Student: What is the target?

Tutor: An HNH endonuclease from Escherichia coli, possibly just one domain of it. The site is a largely helical surface, with hydrophobic side chains bordered by charged and polar ones.

Student: Here are the sequences, the binder being an 85-residue minibinder.

Target: MYFSYGSEFSFECHKTAEEAIAAAEAAIDDYRGDACDGWSEEVESICWGVIIQQATKVGERKKRKCDRVSPWIERVCDYELRPNVETPATDAFLDEIERKAIRKFINSIEHILRDKLSPYDTEEMLEAMRIFLEEQGGEQK

Starting binder: GGSSLEEEIGKRIAKRFILFLVERLREAREEFPDDPDIRAEISAAIRKYEAVARSEDLSYEELPDAYVEILLFLKALREEYERQQ

In silico complex, binder last:
Amino acid sequence: MYFSYGSEFSFECHKTAEEAIAAAEAAIDDYRGDACDGWSEEVESICWGVIIQQATKVGERKKRKCDRVSPWIERVCDYELRPNVETPATDAFLDEIERKAIRKFINSIEHILRDKLSPYDTEEMLEAMRIFLEEQGGEQK
Amino acid sequence: GGSSLEEEIGKRIAKRFILFLVERLREAREEFPDDPDIRAEISAAIRKYEAVARSEDLSYEELPDAYVEILLFLKALREEYERQQ
Repeated sequence: MYFSYGSEFSFECHKTAEEAIAAAEAAIDDYRGDACDGWSEEVESICWGVIIQQATKVGERKKRKCDRVSPWIERVCDYELRPNVETPATDAFLDEIERKAIRKFINSIEHILRDKLSPYDTEEMLEAMRIFLEEQGGEQK
Repeated sequence: GGSSLEEEIGKRIAKRFILFLVERLREAREEFPDDPDIRAEISAAIRKYEAVARSEDLSYEELPDAYVEILLFLKALREEYERQQ
């Protein structure tokens, strides 16, 4: 998910970068040719970008007497920041985090194995895990 | 929540790896058709580690220990299979 923004415009979400850029360009066009001392802050607020995380409603349910909310409230929920993975820039960012997390997990496994097993058994288990990970990569082709 | 994006992605990845090993346990169970005690032990491990993968209460640091437990169990099962051959 991408966004476009300007202080004189709504915050808008877009499925593609092309749409977000077009919205930002349209907003700029409203001011093109104007005197710089009249609208500079407003125009310079115009931007577009990638939504990495978005507040997402979770756990929505009917209220209970124990929830301690106003009488006219019918439903309760919570909110969490969650990634939006539908955009290419968000996908690239999440892919890098994913690669880092995989390396960290493998390093943790190696540390535990070296603490629990002989060097020979540790290397045997690590080799089996390497082969397993290669088979997963081959299956995705 | 209160956890970082990196931590949540890491938990998801670790749980996916755990579930891959649980599938290996299902495959291993079929290698012991005539050993009800081993089959029961494998089935109990499957239930235990699927519950781990579904749990929201475990920290990211606890998931590598669970993964290693399954690895060591699979190693022991392979050794037992070869002994029975």

How are variants judged?

Tutor: Each is compared with the parent sequence, the best design so far. Structures and outcomes alike come from computer predictions, not measurements. Substitutions are always in the binder, which meets the target through helices 1 and 3.

Student: What does F20->L + Y67->K do? F20 in helix 1 touches target F132 and Q136, and Y67 in helix 3 touches target F105, I109 and M129.

Tutor: Predicted binding is far weaker, with no reliable placement of the binder. Burying lysine's charge among hydrophobic residues is probably costly, though L20 may contribute.

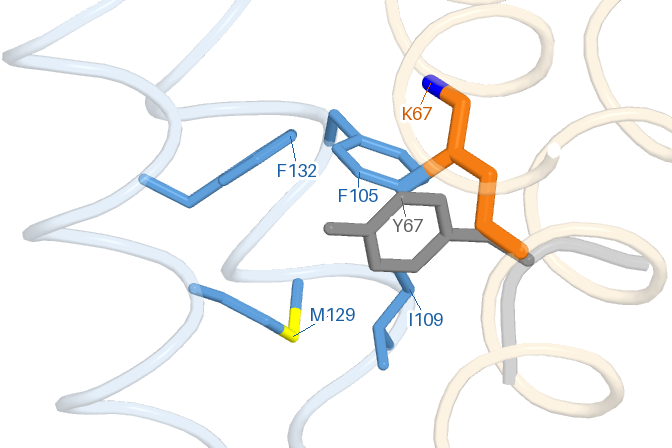
Y67->K near target F105, I109, M129 and F132, with the old side chain gray, the new one orange and target residues blue. Each close-up shows one of several predicted models, with close polar atoms joined by dashes; some don't hold up in repeat predictions, and the text doesn't count them.

Student: And E6->Q + Y67->L? Helix 1's E6 forms a salt bridge with target K100.

Tutor: This is a poorer predicted binder. The bridge disappears, L67 misses target M129, and the binder shifts. Leucine may be too small for this pocket.

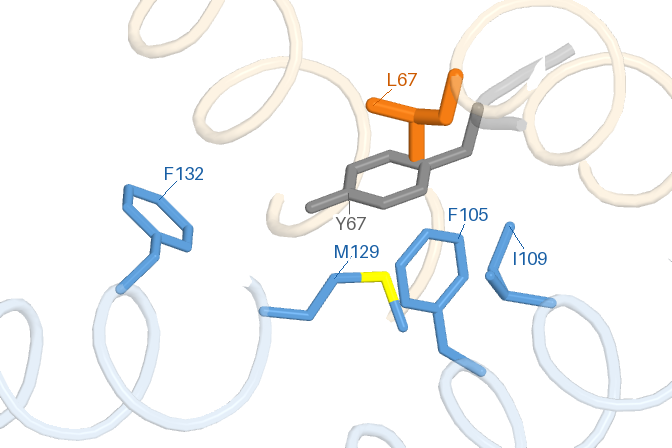
Y67->L beside target F105, I109 and M129.

Student: What about E6->R + F17->Y? F17, in helix 1, lies against target I102, F105 and L133.

Tutor: Predicted binding is about the same. Y17 trades target I102 for F132, and R6 puts a like charge near target K100. The salt bridge appears dispensable.

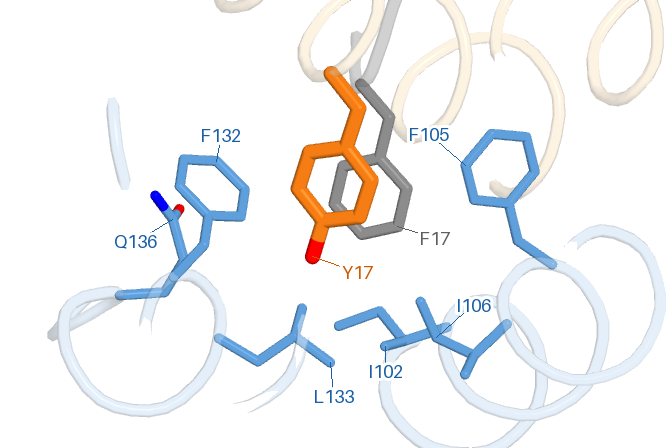
F17->Y among target I102, F105, F132 and L133.

Student: In helix 3, L63 grazes target F105, while V68 meets target I109, I112 and L113. What about L63->R + V68->I?

Tutor: The pair is predicted to impair binding. R63 finds no lasting partner, I68 loses target I109, and the binder moves. Either the added charge or the added bulk could be responsible.

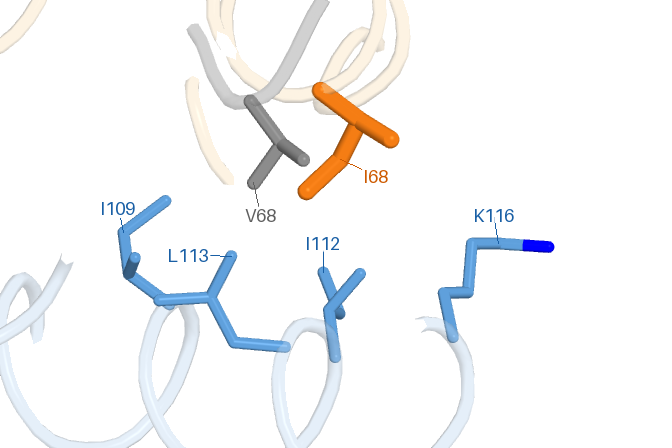
V68->I beside target I109, I112 and L113.

Student: How about E6->D + F20->W, at the K100 bridge and the contact with target F132 and Q136?

Tutor: Predicted binding hardly changes. D6 loses the bridge, while W20 retains target F132, suggesting that another aromatic ring can serve there.

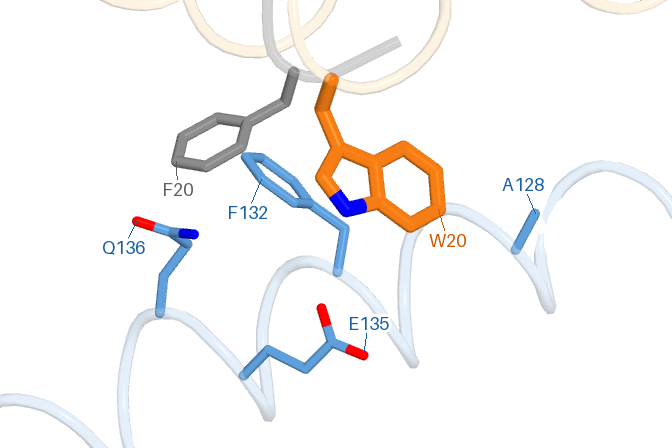
F20->W near target F132 and Q136.

Student: And I9->V + R16->L in helix 1? I9 touches target I97, and R16 has no consistent partner.

Tutor: It is a comparable predicted binder. The smaller V9 still reaches I97, and L16 stays unengaged. Binder Y60 loses its hydrogen bond to the target F105 backbone, apparently at little cost.

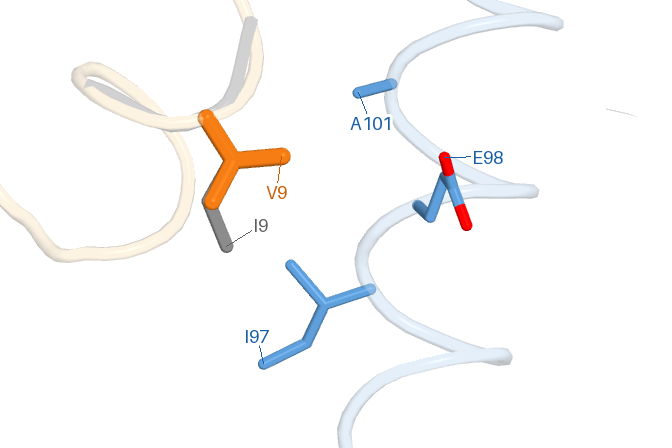
I9->V near target I97, E98 and A101, with the old binder laid onto the new pose.

Student: What about Y67->M + K75->Q? Y67 occupies its hydrophobic pocket, and K75, further along helix 3, rests against target M125.

Tutor: Predicted binding is weaker. Q75 hydrogen-bonds to target D121 and E124, but M67 misses M129, and the binder shifts, drawing F17 off target F105 and L133. The polar gains seemingly cannot replace that packing.

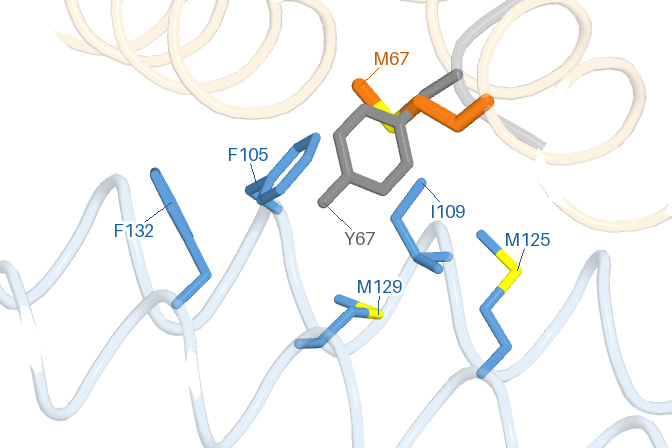
Y67->M near target F105, I109 and M129.

Student: And I9->N + F17->L, where the old residues touch target I97 and the I102, F105, L133 cluster, respectively?

Tutor: These substitutions are predicted to impair binding. N9 still meets I97, but L17 loses I102. A polar group against isoleucine and a less filled pocket could both matter.

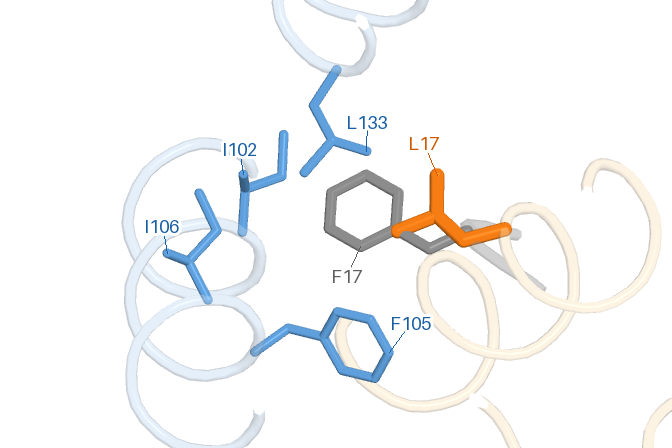
F17->L beside target I102, F105 and L133.

Student: What of R16->H + D65->A? R16 is unengaged, and helix 3's D65 only brushes target I112.

Tutor: Predicted binding is essentially unchanged. H16 finds no partner and A65 still just grazes I112, so both positions look peripheral here.

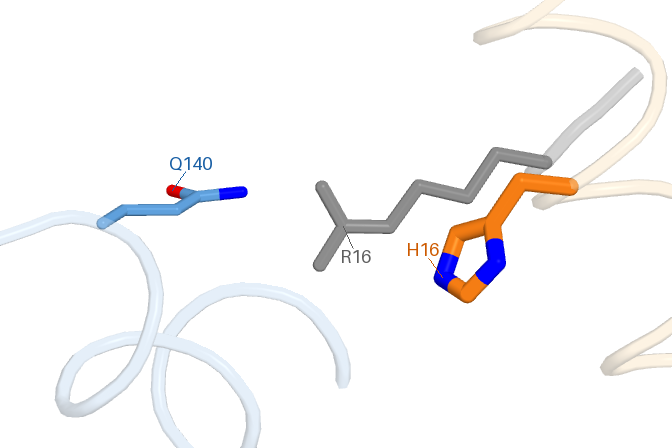
R16->H near target Q140.

Student: And I13->V + R78->W? I13 in helix 1 contacts target E98 and I102, while R78 in helix 3 has no regular contact.

Tutor: This is a better predicted binder, and it becomes the parent sequence. V13 touches target A101 and I102, while W78 remains unengaged. Valine may fit more snugly, but the contacts don't clearly explain the gain.

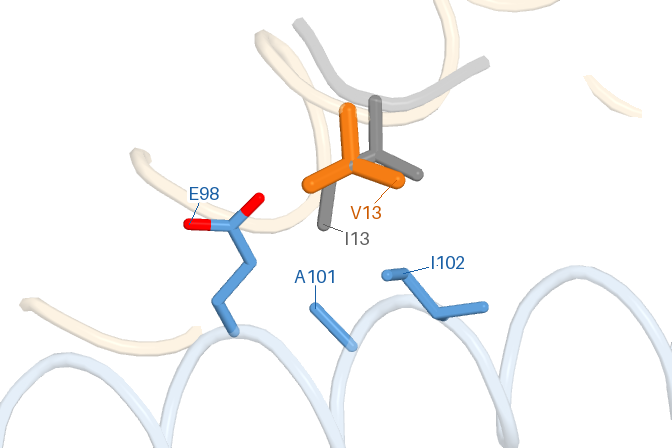
I13->V beside target E98, A101 and I102.

Student: What about F17->L + Y67->F? F17 now touches target F132 as well as its earlier cluster, and Y67 still meets F105, I109 and M129.

Tutor: Predicted binding is weaker. F67 keeps all those partners, while L17 again loses target I102. That points toward the leucine, although tyrosine's hydroxyl might also count.

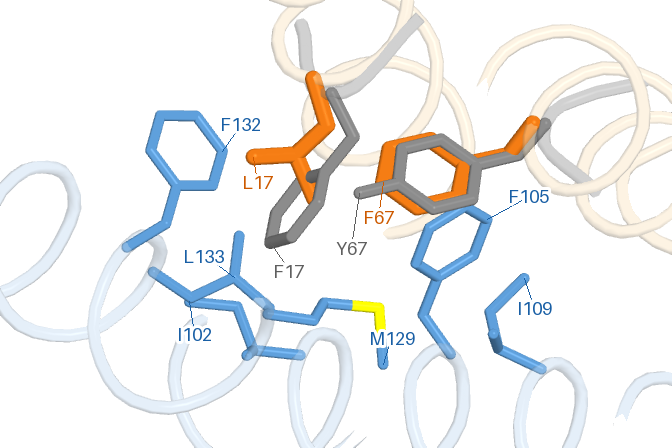
F17->L + Y67->F among target I102, F105, I109, M129 and L133.

Student: And L5->W + F17->G? Besides F17's cluster, this involves helix 1's L5, which touches target F93 and I97.

Tutor: The variant is a poorer predicted binder. W5 exchanges target F93 for I21, and G17 loses its hold entirely. Glycine probably leaves a cavity and may loosen the helix.

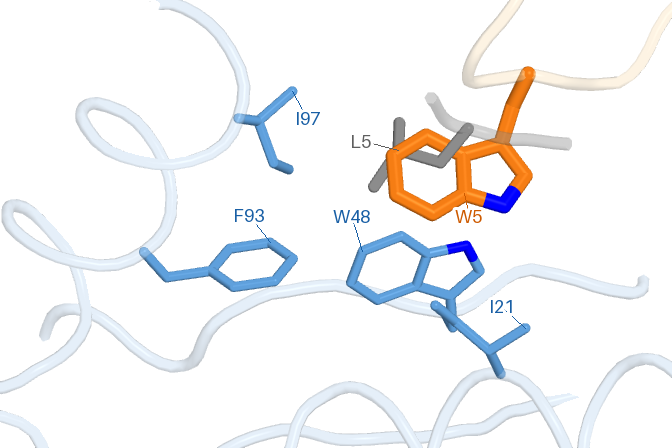
L5->W near target I21, F93 and I97.

Student: What does L5->Y + F17->W do at those same contacts?

Tutor: It is predicted to impair binding. Y5 meets target L94 and I97, and W17 meets target I102, F105, I106 and L133. Contacts remain plentiful and don't explain the result, though either ring may be too bulky.

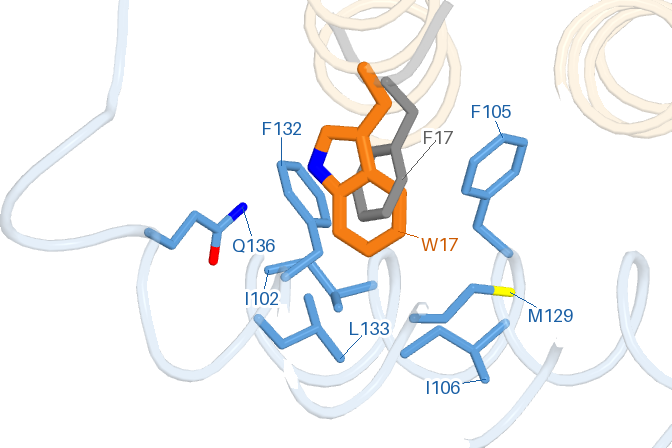
F17->W among target I102, F105, I106 and L133.

Student: And R24->H + E27->R? Neither helix 1 residue holds onto the target.

Tutor: Predicted binding is stronger, making this the parent sequence. H24 lies against target F132 and hydrogen-bonds to target E135, which R27 just reaches. Binder F17, F20 and L21 also gain contacts. The pair plausibly extends the interface, with a positive charge suiting the nearby glutamate.

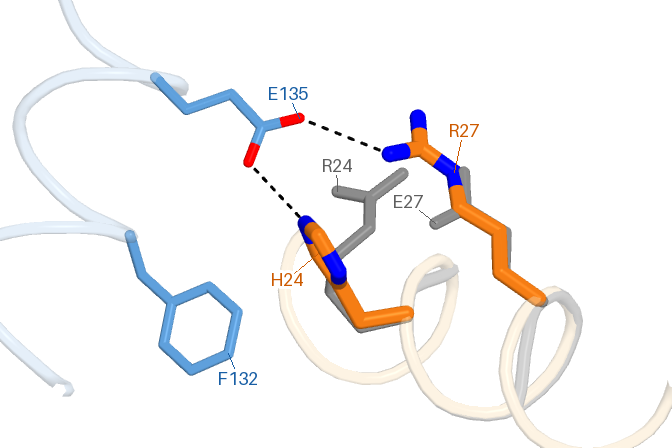
R24->H + E27->R near target F132 and E135, with the old binder laid onto the new pose.

Student: What about I9->L + Y67->R? I9 now contacts target I97 and E98, and Y67 keeps its pocket.

Tutor: This is a much poorer predicted binder, with no dependable bound arrangement. As with lysine, a buried charge at position 67 is the likelier cause, though it isn't isolated.

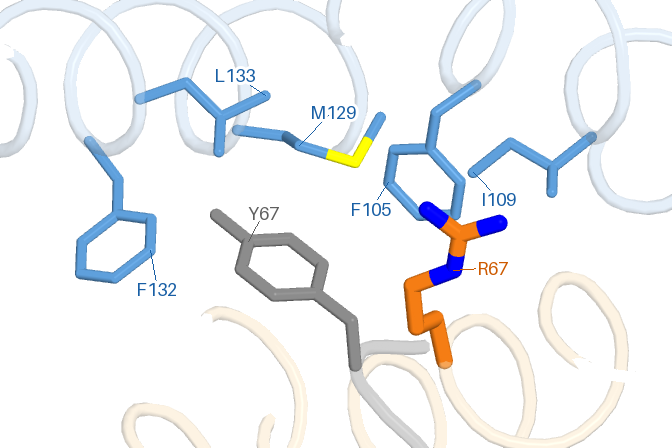
Y67->R near target F105, I109 and M129.

Student: And I9->V + Y60->F? I9 has those same partners, and helix 3's Y60 touches target K104.

Tutor: Together they are predicted to improve binding, and both enter the parent sequence. V9 keeps its contacts, while F60 meets target A101, K104 and F105. Dropping the hydroxyl may let the ring settle against this hydrophobic patch. An earlier variant with V9 was neutral, which hints at F60 without proving it.

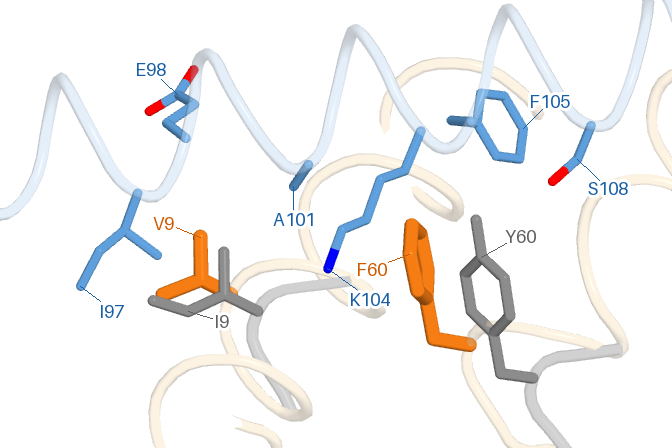
Y60->F + I9->V near target I97, E98, A101, K104 and F105.

Student: What about F20->M + F60->H? F20 now spans target F132, E135, Q136 and E139, and F60 covers the patch you just described.

Tutor: Predicted binding is weaker. M20 keeps only Q136, and H60 disengages. Both sites seem to prefer a broad hydrophobic ring, though their effects can't be separated.

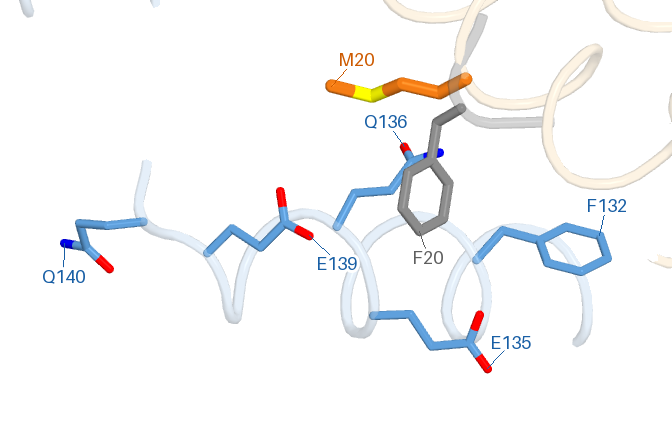
F20->M near target F132, E135, Q136 and E139.

Student: And F17->H + Y67->R? F17 touches target I102, F105, L133 and Q136, and Y67 touches F105, I109 and M129.

Tutor: They are predicted to impair binding severely, leaving the binder's position uncertain. Polar side chains in both hydrophobic pockets would likely give up water without finding compensating partners.

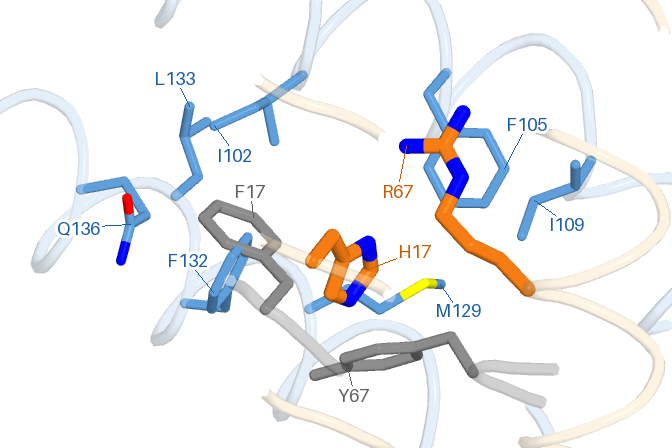
F17->H + Y67->R among target I102, F105, I109, M129 and L133.

Student: Which design is best overall?

Tutor: The one carrying I9->V + I13->V + R24->H + E27->R + Y60->F + R78->W. Its predicted binding is far stronger than the starting binder's, and its interface is modelled with confidence.

Final binder: GGSSLEEEVGKRVAKRFILFLVEHLRRAREEFPDDPDIRAEISAAIRKYEAVARSEDLSFEELPDAYVEILLFLKALWEEYERQQ

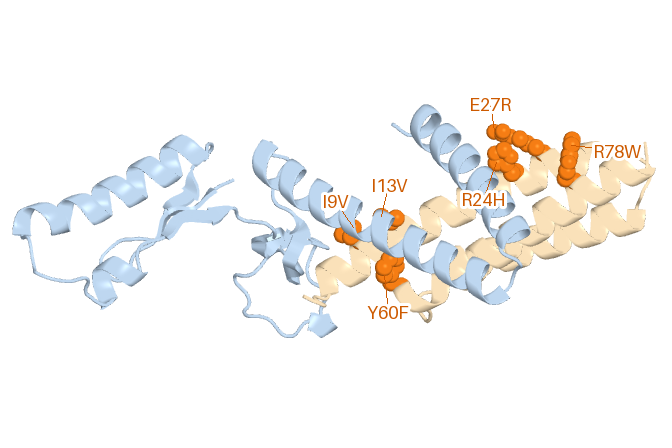
The final complex, with the target pale blue, the binder pale orange and side chains that differ from the start as orange spheres.

Student: So what does this target want from a binder?

Tutor: The predictions favor a hydrophobic core around target F105, with binder F17 against I102 and L133, Y67 against I109 and M129, and F60 against A101 and K104. They favor an aromatic residue at binder position 20, over target F132, and compact hydrophobic side chains at 9, 13 and 68.

At the rim, they favor complementary polar groups: binder H24 and R27 pair with target E135, and in the final model binder R16 and K75 form salt bridges with target E98 and E124. Binder positions 6 and 65 look tolerant.

Above all, they argue against a positive charge at binder position 67. Smaller non-aromatic residues at 17 or 67 also fare poorly, as does tryptophan at 17, though every substitution is judged alongside another.